# Shaping a nanobody against SKA complex subunit 1

The target is SKA complex subunit 1, part of a complex that helps couple chromosomes to spindle microtubules.

Target sequence: MPFITSDEFNGIPAYMKSRLTYCQINDVIKEINKAVLSKYKILHQPKKSTMSSATRNLYHRFIDEETKDTKGHYFIVEADIKEFTALKIDKRFHVMLNILRHCRRLSEVRGGGLTRYVIT

Starting nanobody: EVQLVESGGGLVQPGGSLRLSCAASGGTFSTDIMGWFRQAPGKEREFVAAIFWYTGTAAYADSVKGRFTISADNSKNTAYLQMNSLKPEDTAVYYCAKFRAPGGPDWGQGTLVTVSS

Co-folded model of the target and the binder:
């Protein structure tokens, strides 16, 4: 996910930004990119026999979460943000996700009681 | 179809340096993850490094952290692996990979790196 440019940040409506700064939004992008990289590293690991029990459970969850609507795109779920980042899933985080959606950095795909954040 | 071509492998003494290149063609890489894997004789292929193409967010295997640096040149559709302080244990065939969603990565044909005194 590319960082938000200064021009893109200045173009975000003030009511959507709340009091979030340019640096705070791009720090969230950095953490989201770490989560995506951590997930897809596990999915592409050649040595499945050396996986820990915990890593193998993640691998199977990632496979089970794939849908027709996510095909060809990287995606993560809230559990991946909890697993791979220090981000807190709170009101401020959801404001940041809304900004990222406005800037076309991600989209939401809902199904089966699960929200998938698709990297666009 | 995506094609990946590695280059820059060779023979180097311990403590030496090499830079591997992976030229990518046949696709767009703006949101892609590019990576390097390696396979030593008699061992399974293992992760070395990966990078998000445009942000430069990277991850490394513990065995190479601080010695290897992955980078990308978006204007040339090329990923690089700078390998410093090479050890005999780094001897392997190095593979470029383009990550997929879903499925396994697209692989290059590999380039041999030999570290020997």
């Amino acid at each position: 996910m590319p960082f938000i440019t200064s021009d893109e940040f200045n173009g975000i409506p003030a009511y959507m930004k709340s009091r979030l700064t340019y640096c705070q939004i791009n720090d969230v992008i950095k953490e989201i990119n770490k989560a995506v990289l951590s997930k897809y590293k596990i999915l592409h690991q050649p040595k499945k026999s050396t996986m820990s029990s915990a890593t193998r459970n993640l691998y199977h969850r990632f496979i089970d979460e794939e849908t027709k609507d996510t095909k060809g795109h990287y995606f993560i779920v809230e559990a991946d943000i909890k697993e791979f980042t220090a981000l807190k899933i709170d009101k401020r985080f959801h404001v940041m996700l809304n900004i990222l959606r406005h800037c076309r950095r991600l989209s939401e795909v809902r199904g089966g009681g699960l929200t998938r954040y698709v990297i666009t | 179809e995506v094609q990946l071509v590695e280059s820059g492998g060779g023979l180097v003494q311990p403590g030496g340096s090499l830079r591997l290149s992976c030229a990518a063609s046949g696709g767009t890489f703006s949101t892609d993850i590019m990576g390097w894997f390696r396979q030593a004789p008699g061992k399974e292929r293992e992760f070395v490094a990966a990078i998000f193409w445009y942000t430069g967010t990277a991850a490394y295997a513990d065995s190479v952290k601080g010695r290897f640096t992955i980078s990308a040149d978006n204007s040339k559709n090329t990923a690089y692996l700078q390998m410093n302080s090479l050890k005999p244990e780094d001897t392997a065939v190095y593979y470029c990979a383009k990550f997929r969603a879903p499925g396994g990565p697209d692989w290059g044909q590999g380039t041999l790196v030999t570290v020997s005194s």

The site centres on a target helix bearing Asn33, Leu37, Tyr40 and His44, flanked by the loop carrying Tyr74 and by both ends of the chain. All structures and binding effects here are computed, and none has been measured.

Residues are numbered sequentially along each chain, without an antibody numbering scheme. Mutations are always in the binder, and each variant is compared with the parent, the best design so far.

## The loops around the target helix

Q: What happens when threonine 31 to phenylalanine, phenylalanine 52 to aspartate, alanine 101 to glutamine and proline 105 to glycine come together? Thr31 grazes target Tyr74 and Thr120, while Phe52 covers Asn33, Val36 and Leu37. Ala101 meets target Tyr40, His73 and Tyr74, with a backbone bond to Gly72, and Pro105 rests on His44.

A: The variant ranks worse. Asp52 hydrogen-bonds to target Met1 and Asn33 but leaves Val36 and Leu37, Gln101 touches only Gly72, and Phe31 and Gly105 find no lasting partner. Lost nonpolar contact is a plausible cause, though no mutation can be singled out.

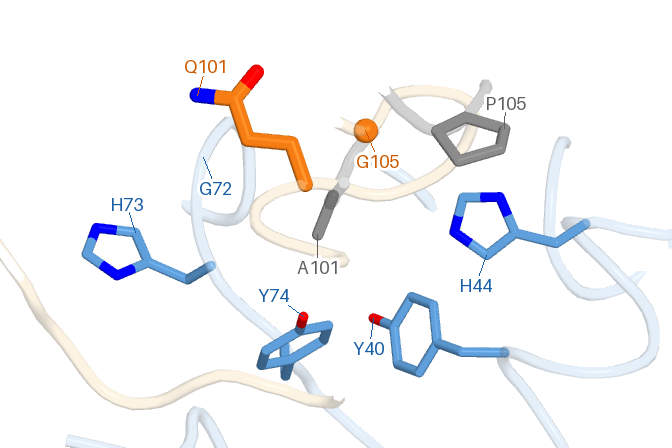
Alanine 101 to glutamine and proline 105 to glycine near target Tyr40, His44 and Tyr74, with old side chains gray, new ones orange and target residues blue. In every panel, a dashed line is a polar contact in that particular model; the text counts only contacts that most of the models share.

Q: How does threonine 57 to aspartate fare, where the CDR2 threonine leans on target Asn33?

A: Predicted binding is weaker. Asp57 adds a hydrogen bond to Asn33, while binder Ala101 loses target His73. In this parent, the bond may not repay the cost of stripping water from a charged group.

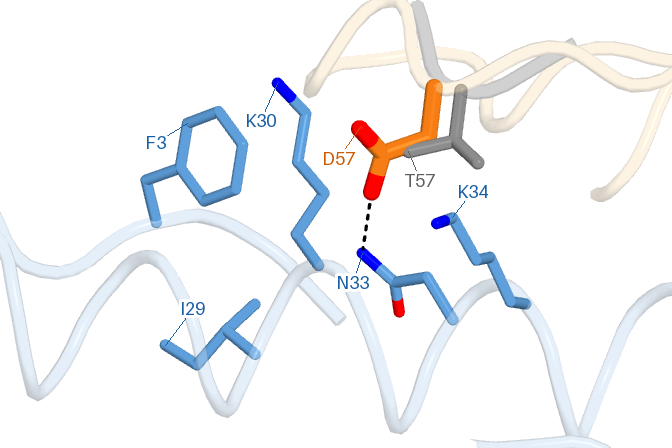
Threonine 57 to aspartate beside target Lys30, Asn33 and Lys34.

Q: Pro105 in CDR3 lies against target His44. What does proline 105 to phenylalanine do?

A: It ranks worse. Phe105 still meets His44, but the loop's contacts shift: binder Ala101 leaves target Tyr40, and Pro102 trades Lys71 for Glu66. Proline's rigidity may help hold CDR3 in place.

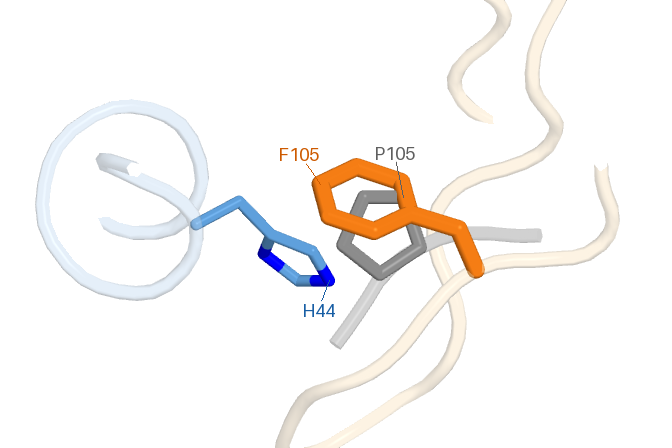
Proline 105 to phenylalanine beside target His44.

Q: Thr55 touches target Pro2 and Phe3 and hydrogen-bonds to Asn33. What about threonine 55 to tyrosine?

A: The mutation is predicted to be tolerated, with little change in rank, and the parent stays. Tyr55 lies against target Met1, Pro2 and Asn33 without the hydrogen bond, suggesting that the bond is dispensable.

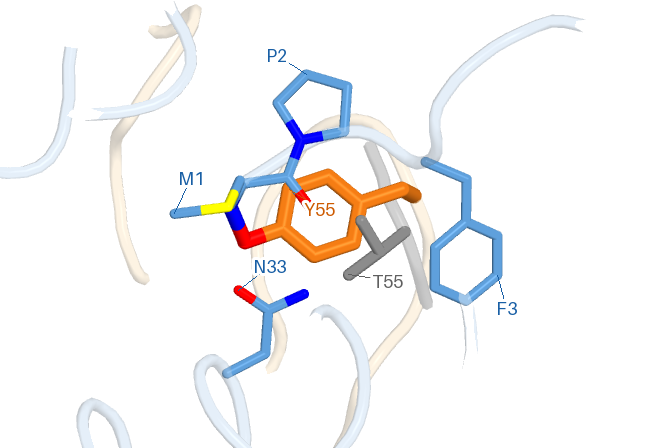
Threonine 55 to tyrosine near target Met1, Pro2, Phe3 and Asn33.

Q: And proline 102 to alanine, where the proline rests on target Lys71?

A: The rank is about the same, so it is not kept. Ala102 only brushes target Glu66 and Gly72. Binder Ala101 loses its hold on target Tyr40 and Gly72, while binder Glu44 gains a salt bridge to target Lys47, so gains and losses may cancel.

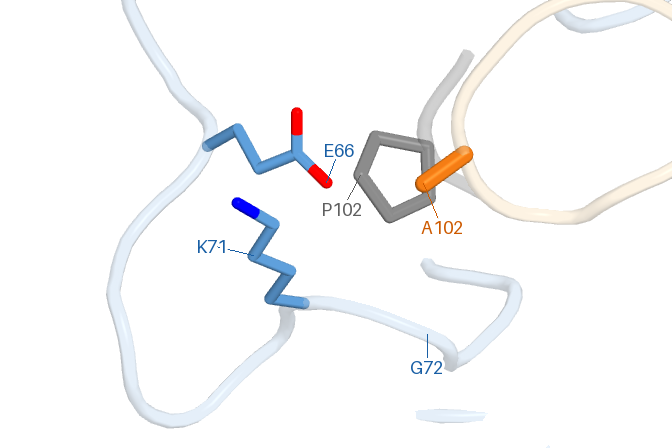
Proline 102 to alanine near target Glu66, Lys71 and Gly72.

## The surface facing Leu37 and Tyr74

Q: Ile33 in CDR1 sits against target Leu37 and Tyr74, its backbone hydrogen-bonded to the tyrosine. What follows from isoleucine 33 to valine?

A: Predicted binding is far weaker, and the complex cannot be modelled with confidence. Valine is just one carbon smaller, so this nonpolar spot probably demands a close fit.

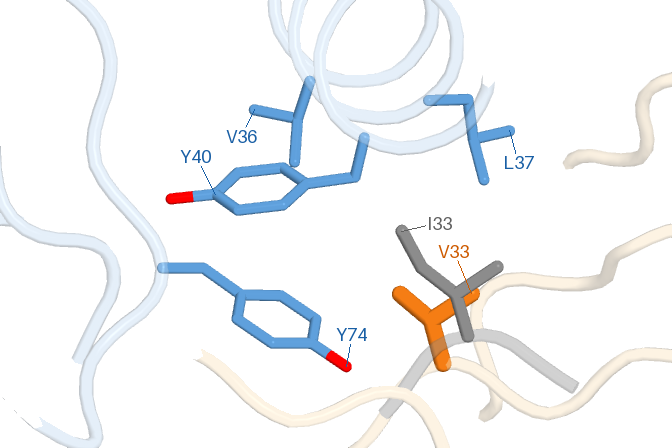
Isoleucine 33 to valine near target Val36, Leu37, Tyr40 and Tyr74.

Q: What of isoleucine 33 to tryptophan, with threonine 55 to isoleucine, glycine 103 to glutamine and glycine 104 to glutamine? Ile33 and Thr55 have the contacts just described. Gly103 bonds through its backbone to target His44, which Gly104 skims.

A: This variant ranks far worse and has no reliable placement. Tryptophan may overfill the space at Leu37, or the glutamines may restrict CDR3, but the effects cannot be separated.

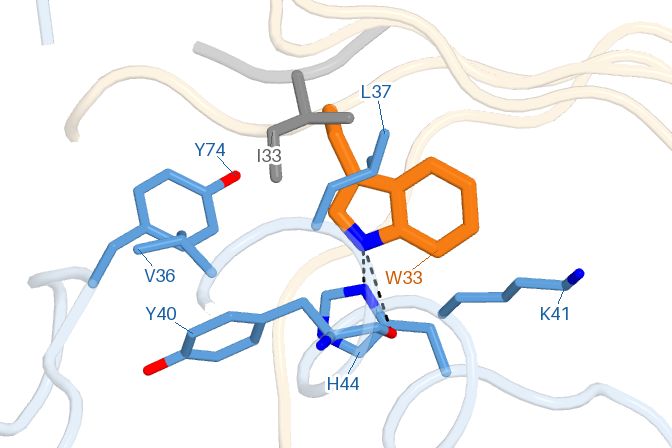
Isoleucine 33 to tryptophan near target Leu37, Tyr40 and Tyr74.

Q: Arg100 engages target His44 through its backbone. Does arginine 100 to tryptophan make a difference?

A: It is predicted to be damaging. Trp100 keeps that bond, but binder Gly103 loses its own to His44, and Ala101 leaves target His73. The bulky ring probably disturbs its neighbours in the loop.

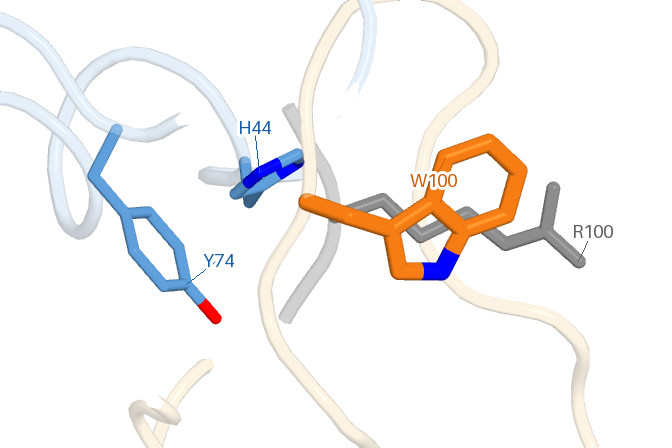
Arginine 100 to tryptophan near target His44 and Tyr74.

Q: Ala50 in CDR2 only just reaches target Leu37. What does alanine 50 to leucine bring?

A: A far worse rank, with no dependable model of the complex. A light contact need not mean spare room, and leucine probably crowds either target Leu37 or the binder's own nearby side chains.

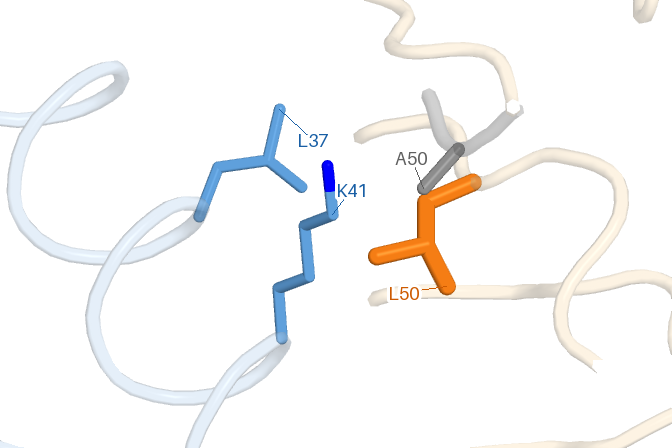
Alanine 50 to leucine near target Leu37 and Lys41.

Q: How do threonine 55 to isoleucine, phenylalanine 99 to arginine, alanine 101 to tyrosine and glycine 103 to arginine fare together? Phe99 nestles among target Tyr40, His44 and Tyr74, with a backbone bond to Tyr74. The others meet the target's N-terminus, Tyr74 loop and His44, respectively.

A: The set is predicted to be severely damaging, and its position on the target is uncertain. Putting a charge among aromatic rings in place of Phe99 is one suspect, though it is not tested alone.

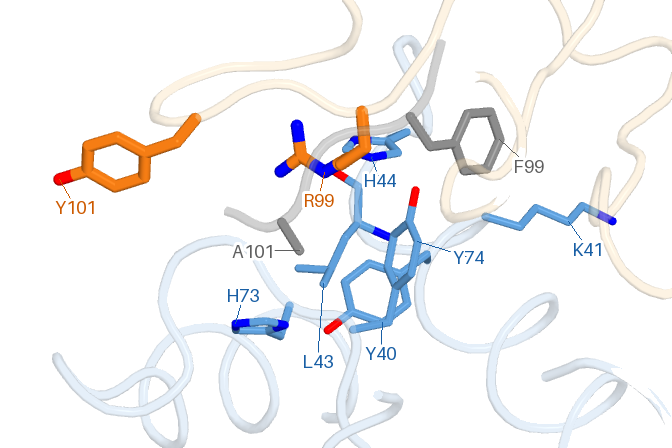
Alanine 101 to tyrosine and phenylalanine 99 to arginine, laid onto the earlier design's pose near target Tyr40, His44 and Tyr74.

Q: What about alanine 59 to phenylalanine, phenylalanine 99 to threonine, arginine 100 to valine and alanine 101 to methionine? Ala59 touches target Leu37, and the other three form the CDR3 stretch against Tyr40, His44 and Tyr74.

A: Predicted binding is much weaker, again without a trustworthy structure. Both variants that replace Phe99 fare badly, which fits a need for its ring, but both also enlarge Ala101 and carry other mutations.

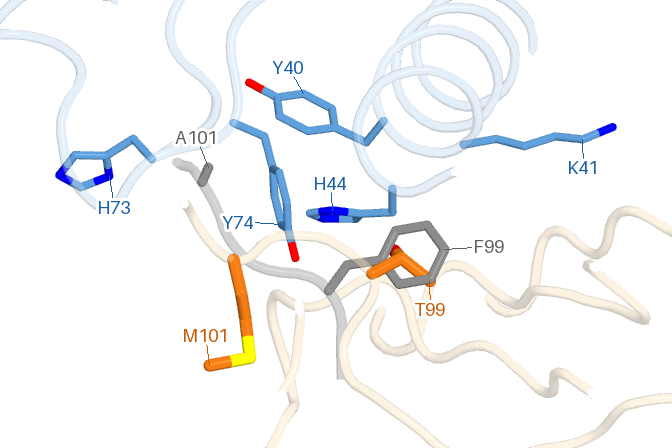
Alanine 101 to methionine and phenylalanine 99 to threonine, laid onto the earlier design's pose near target Tyr40, His44 and Tyr74.

## The target's termini and the tip of CDR3

Q: Thr31 makes only glancing contact with target Tyr74 and Thr120. What does threonine 31 to asparagine do?

A: It ranks better and becomes the parent. Asn31 hydrogen-bonds to the backbone of target Met1 and Thr120 and rests on Ile119. Its amide can both donate and accept hydrogen bonds, which probably suits the exposed backbone where the two chain ends meet.

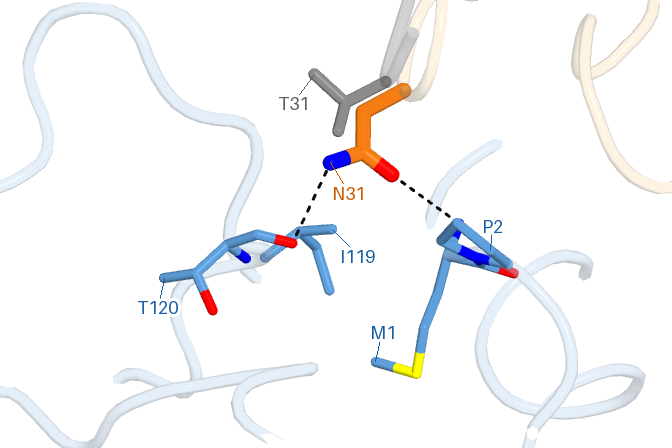
Threonine 31 to asparagine near target Met1, Pro2, Ile119 and Thr120.

Q: Ala101 now touches target Tyr40 and Tyr74 and keeps its backbone bond to Gly72. How does alanine 101 to glycine compare?

A: Predicted binding is essentially unchanged, and the parent stays. Gly101 makes only faint contacts, while binder Pro102 moves onto target Leu43 and Ile63, perhaps making up the loss.

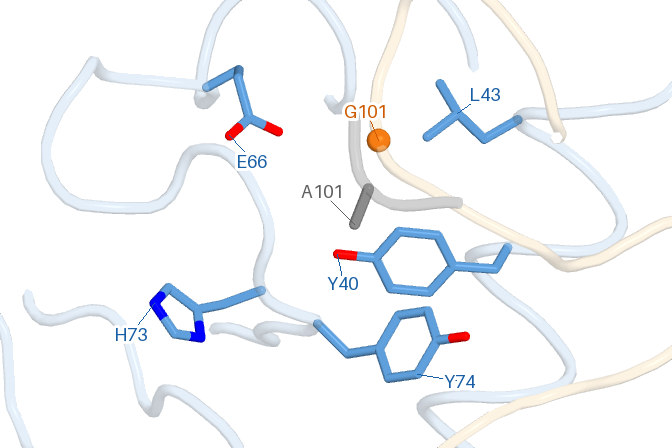
Alanine 101 to glycine near target Tyr40, Leu43, Glu66 and Tyr74.

Q: Ser30 in CDR1 grazes target Pro2. What comes of serine 30 to arginine?

A: The mutation is predicted to be advantageous and joins Asn31 in the parent. Arg30 lies along target Pro2 and hydrogen-bonds to the backbone of Arg104 and Thr120. Its long reach apparently outweighs both the nearby positive charge of target Arg105 and the loss of binder Ile33's backbone bond to Tyr74.

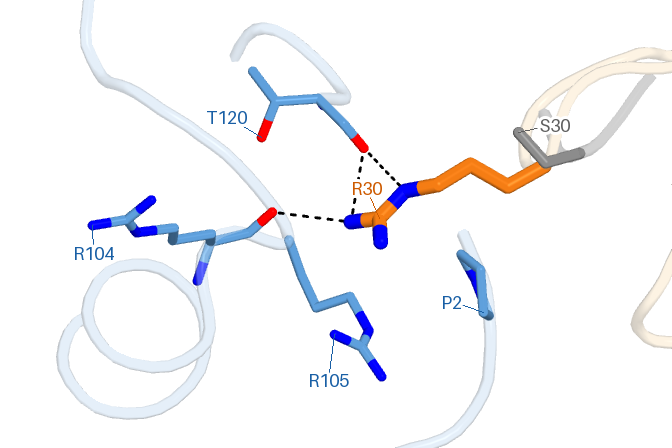
Serine 30 to arginine near target Pro2, Arg104, Arg105 and Thr120.

## CDR2 and CDR3 on either side of the helix

Q: What is the effect of phenylalanine 52 to serine, threonine 57 to glutamate, alanine 101 to glutamate and proline 105 to threonine? Phe52 and Thr57 cover target Asn33 and Leu37, Ala101 meets Tyr40 and Tyr74, and Pro105 rests on His44.

A: The variant ranks far worse. Ser52 and Thr105 scarcely reach the helix, Glu57 turns to target Lys30, and Glu101 sits near the like charge of target Glu66. Lost packing and repulsion may both contribute.

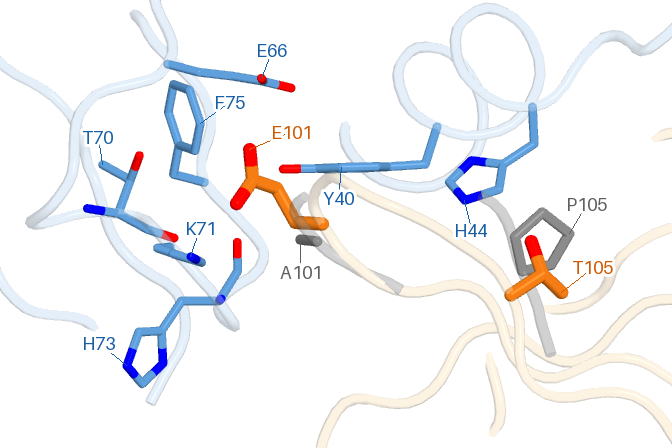
Alanine 101 to glutamate and proline 105 to threonine near target Tyr40, His44, Glu66 and His73.

Q: Gly103 has a backbone bond to target His44. What happens with glycine 103 to arginine alone?

A: The rank hardly moves, so the parent is retained. Arg103 forms a salt bridge with target Glu66, but the His44 bond goes and binder Pro102 leaves target Lys71. It looks like an even trade.

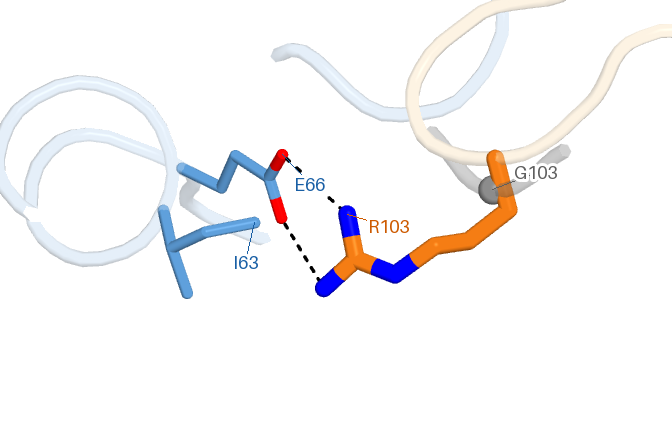
Glycine 103 to arginine near target Ile63 and Glu66.

Q: And threonine 55 to valine, at the residue touching target Pro2 and Phe3 and bonded to Asn33?

A: It is predicted to be tolerated, with no real gain, and is not carried forward. Valine has nearly threonine's shape and keeps Pro2 and Phe3. As with tyrosine, losing the hydrogen bond seems to cost little.

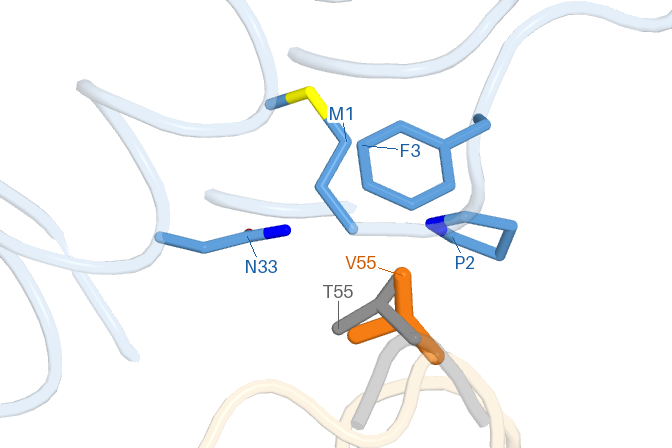
Threonine 55 to valine near target Met1, Pro2, Phe3 and Asn33.

Q: How do tryptophan 53 to valine, threonine 57 to aspartate, alanine 101 to glycine and proline 102 to glycine fare together? Trp53 has no lasting target contact. Thr57 touches target Asn33 and Leu37, Ala101 meets Tyr40, Gly72 and Tyr74, and Pro102 rests on Lys71.

A: Predicted binding is stronger, and all four are kept. Asp57 hydrogen-bonds to target Asn33 and lies against Lys30, whose charge complements it. Val53 and Gly102 make no persistent contact, and Gly101 only light ones. Since Asp57 alone ranks worse in the starting design and Gly101 alone is neutral, context probably matters, but the contacts do not explain the gain.

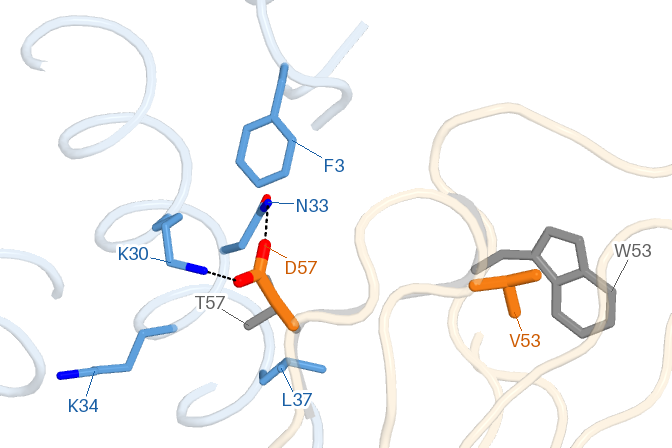
Threonine 57 to aspartate and tryptophan 53 to valine, with target Lys30, Asn33, Lys34 and Leu37.

## The whole interface

That variant is the overall best. It ranks far better than the start and has a confidently predicted interface, carrying Arg30, Asn31, Val53, Asp57, Gly101 and Gly102.

Final nanobody: EVQLVESGGGLVQPGGSLRLSCAASGGTFRNDIMGWFRQAPGKEREFVAAIFVYTGDAAYADSVKGRFTISADNSKNTAYLQMNSLKPEDTAVYYCAKFRGGGGPDWGQGTLVTVSS

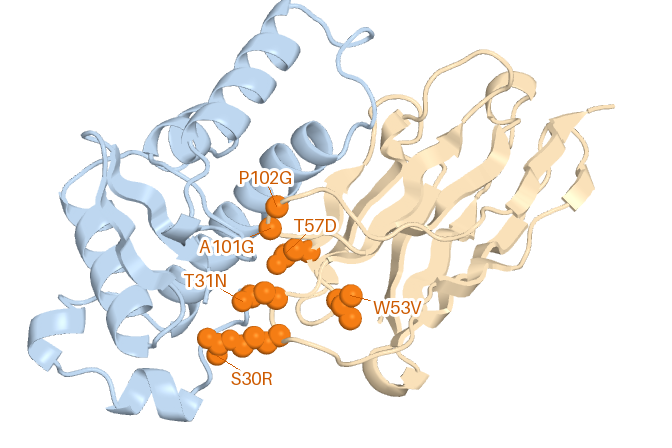
The final complex, with the target pale blue, the binder pale orange and side chains that differ from the start as orange spheres.

The predictions favor a closely fitted nonpolar centre: binder Ile33 against target Leu37 and Tyr74, with a small Ala50 nearby. Phe52 on the helix and Phe99 among target Tyr40, His44 and Tyr74 also look worth keeping, though they are only replaced alongside other mutations. Binder Arg100 and Pro105 are preferred to aromatic replacements near target His44, and the binder's framework meets the target from Lys41 to Thr50.

The clearest predicted gains come from polar side chains that reach exposed backbone at the target's termini, binder Arg30 and Asn31. Position 55 accepts threonine, valine or tyrosine, positions 101 and 102 can be small, and Asp57 is favored only in combination. The predictions argue against shrinking Ile33, enlarging Ala50 and, less certainly, placing an acid near target Glu66 or trading central aromatic rings for polar groups.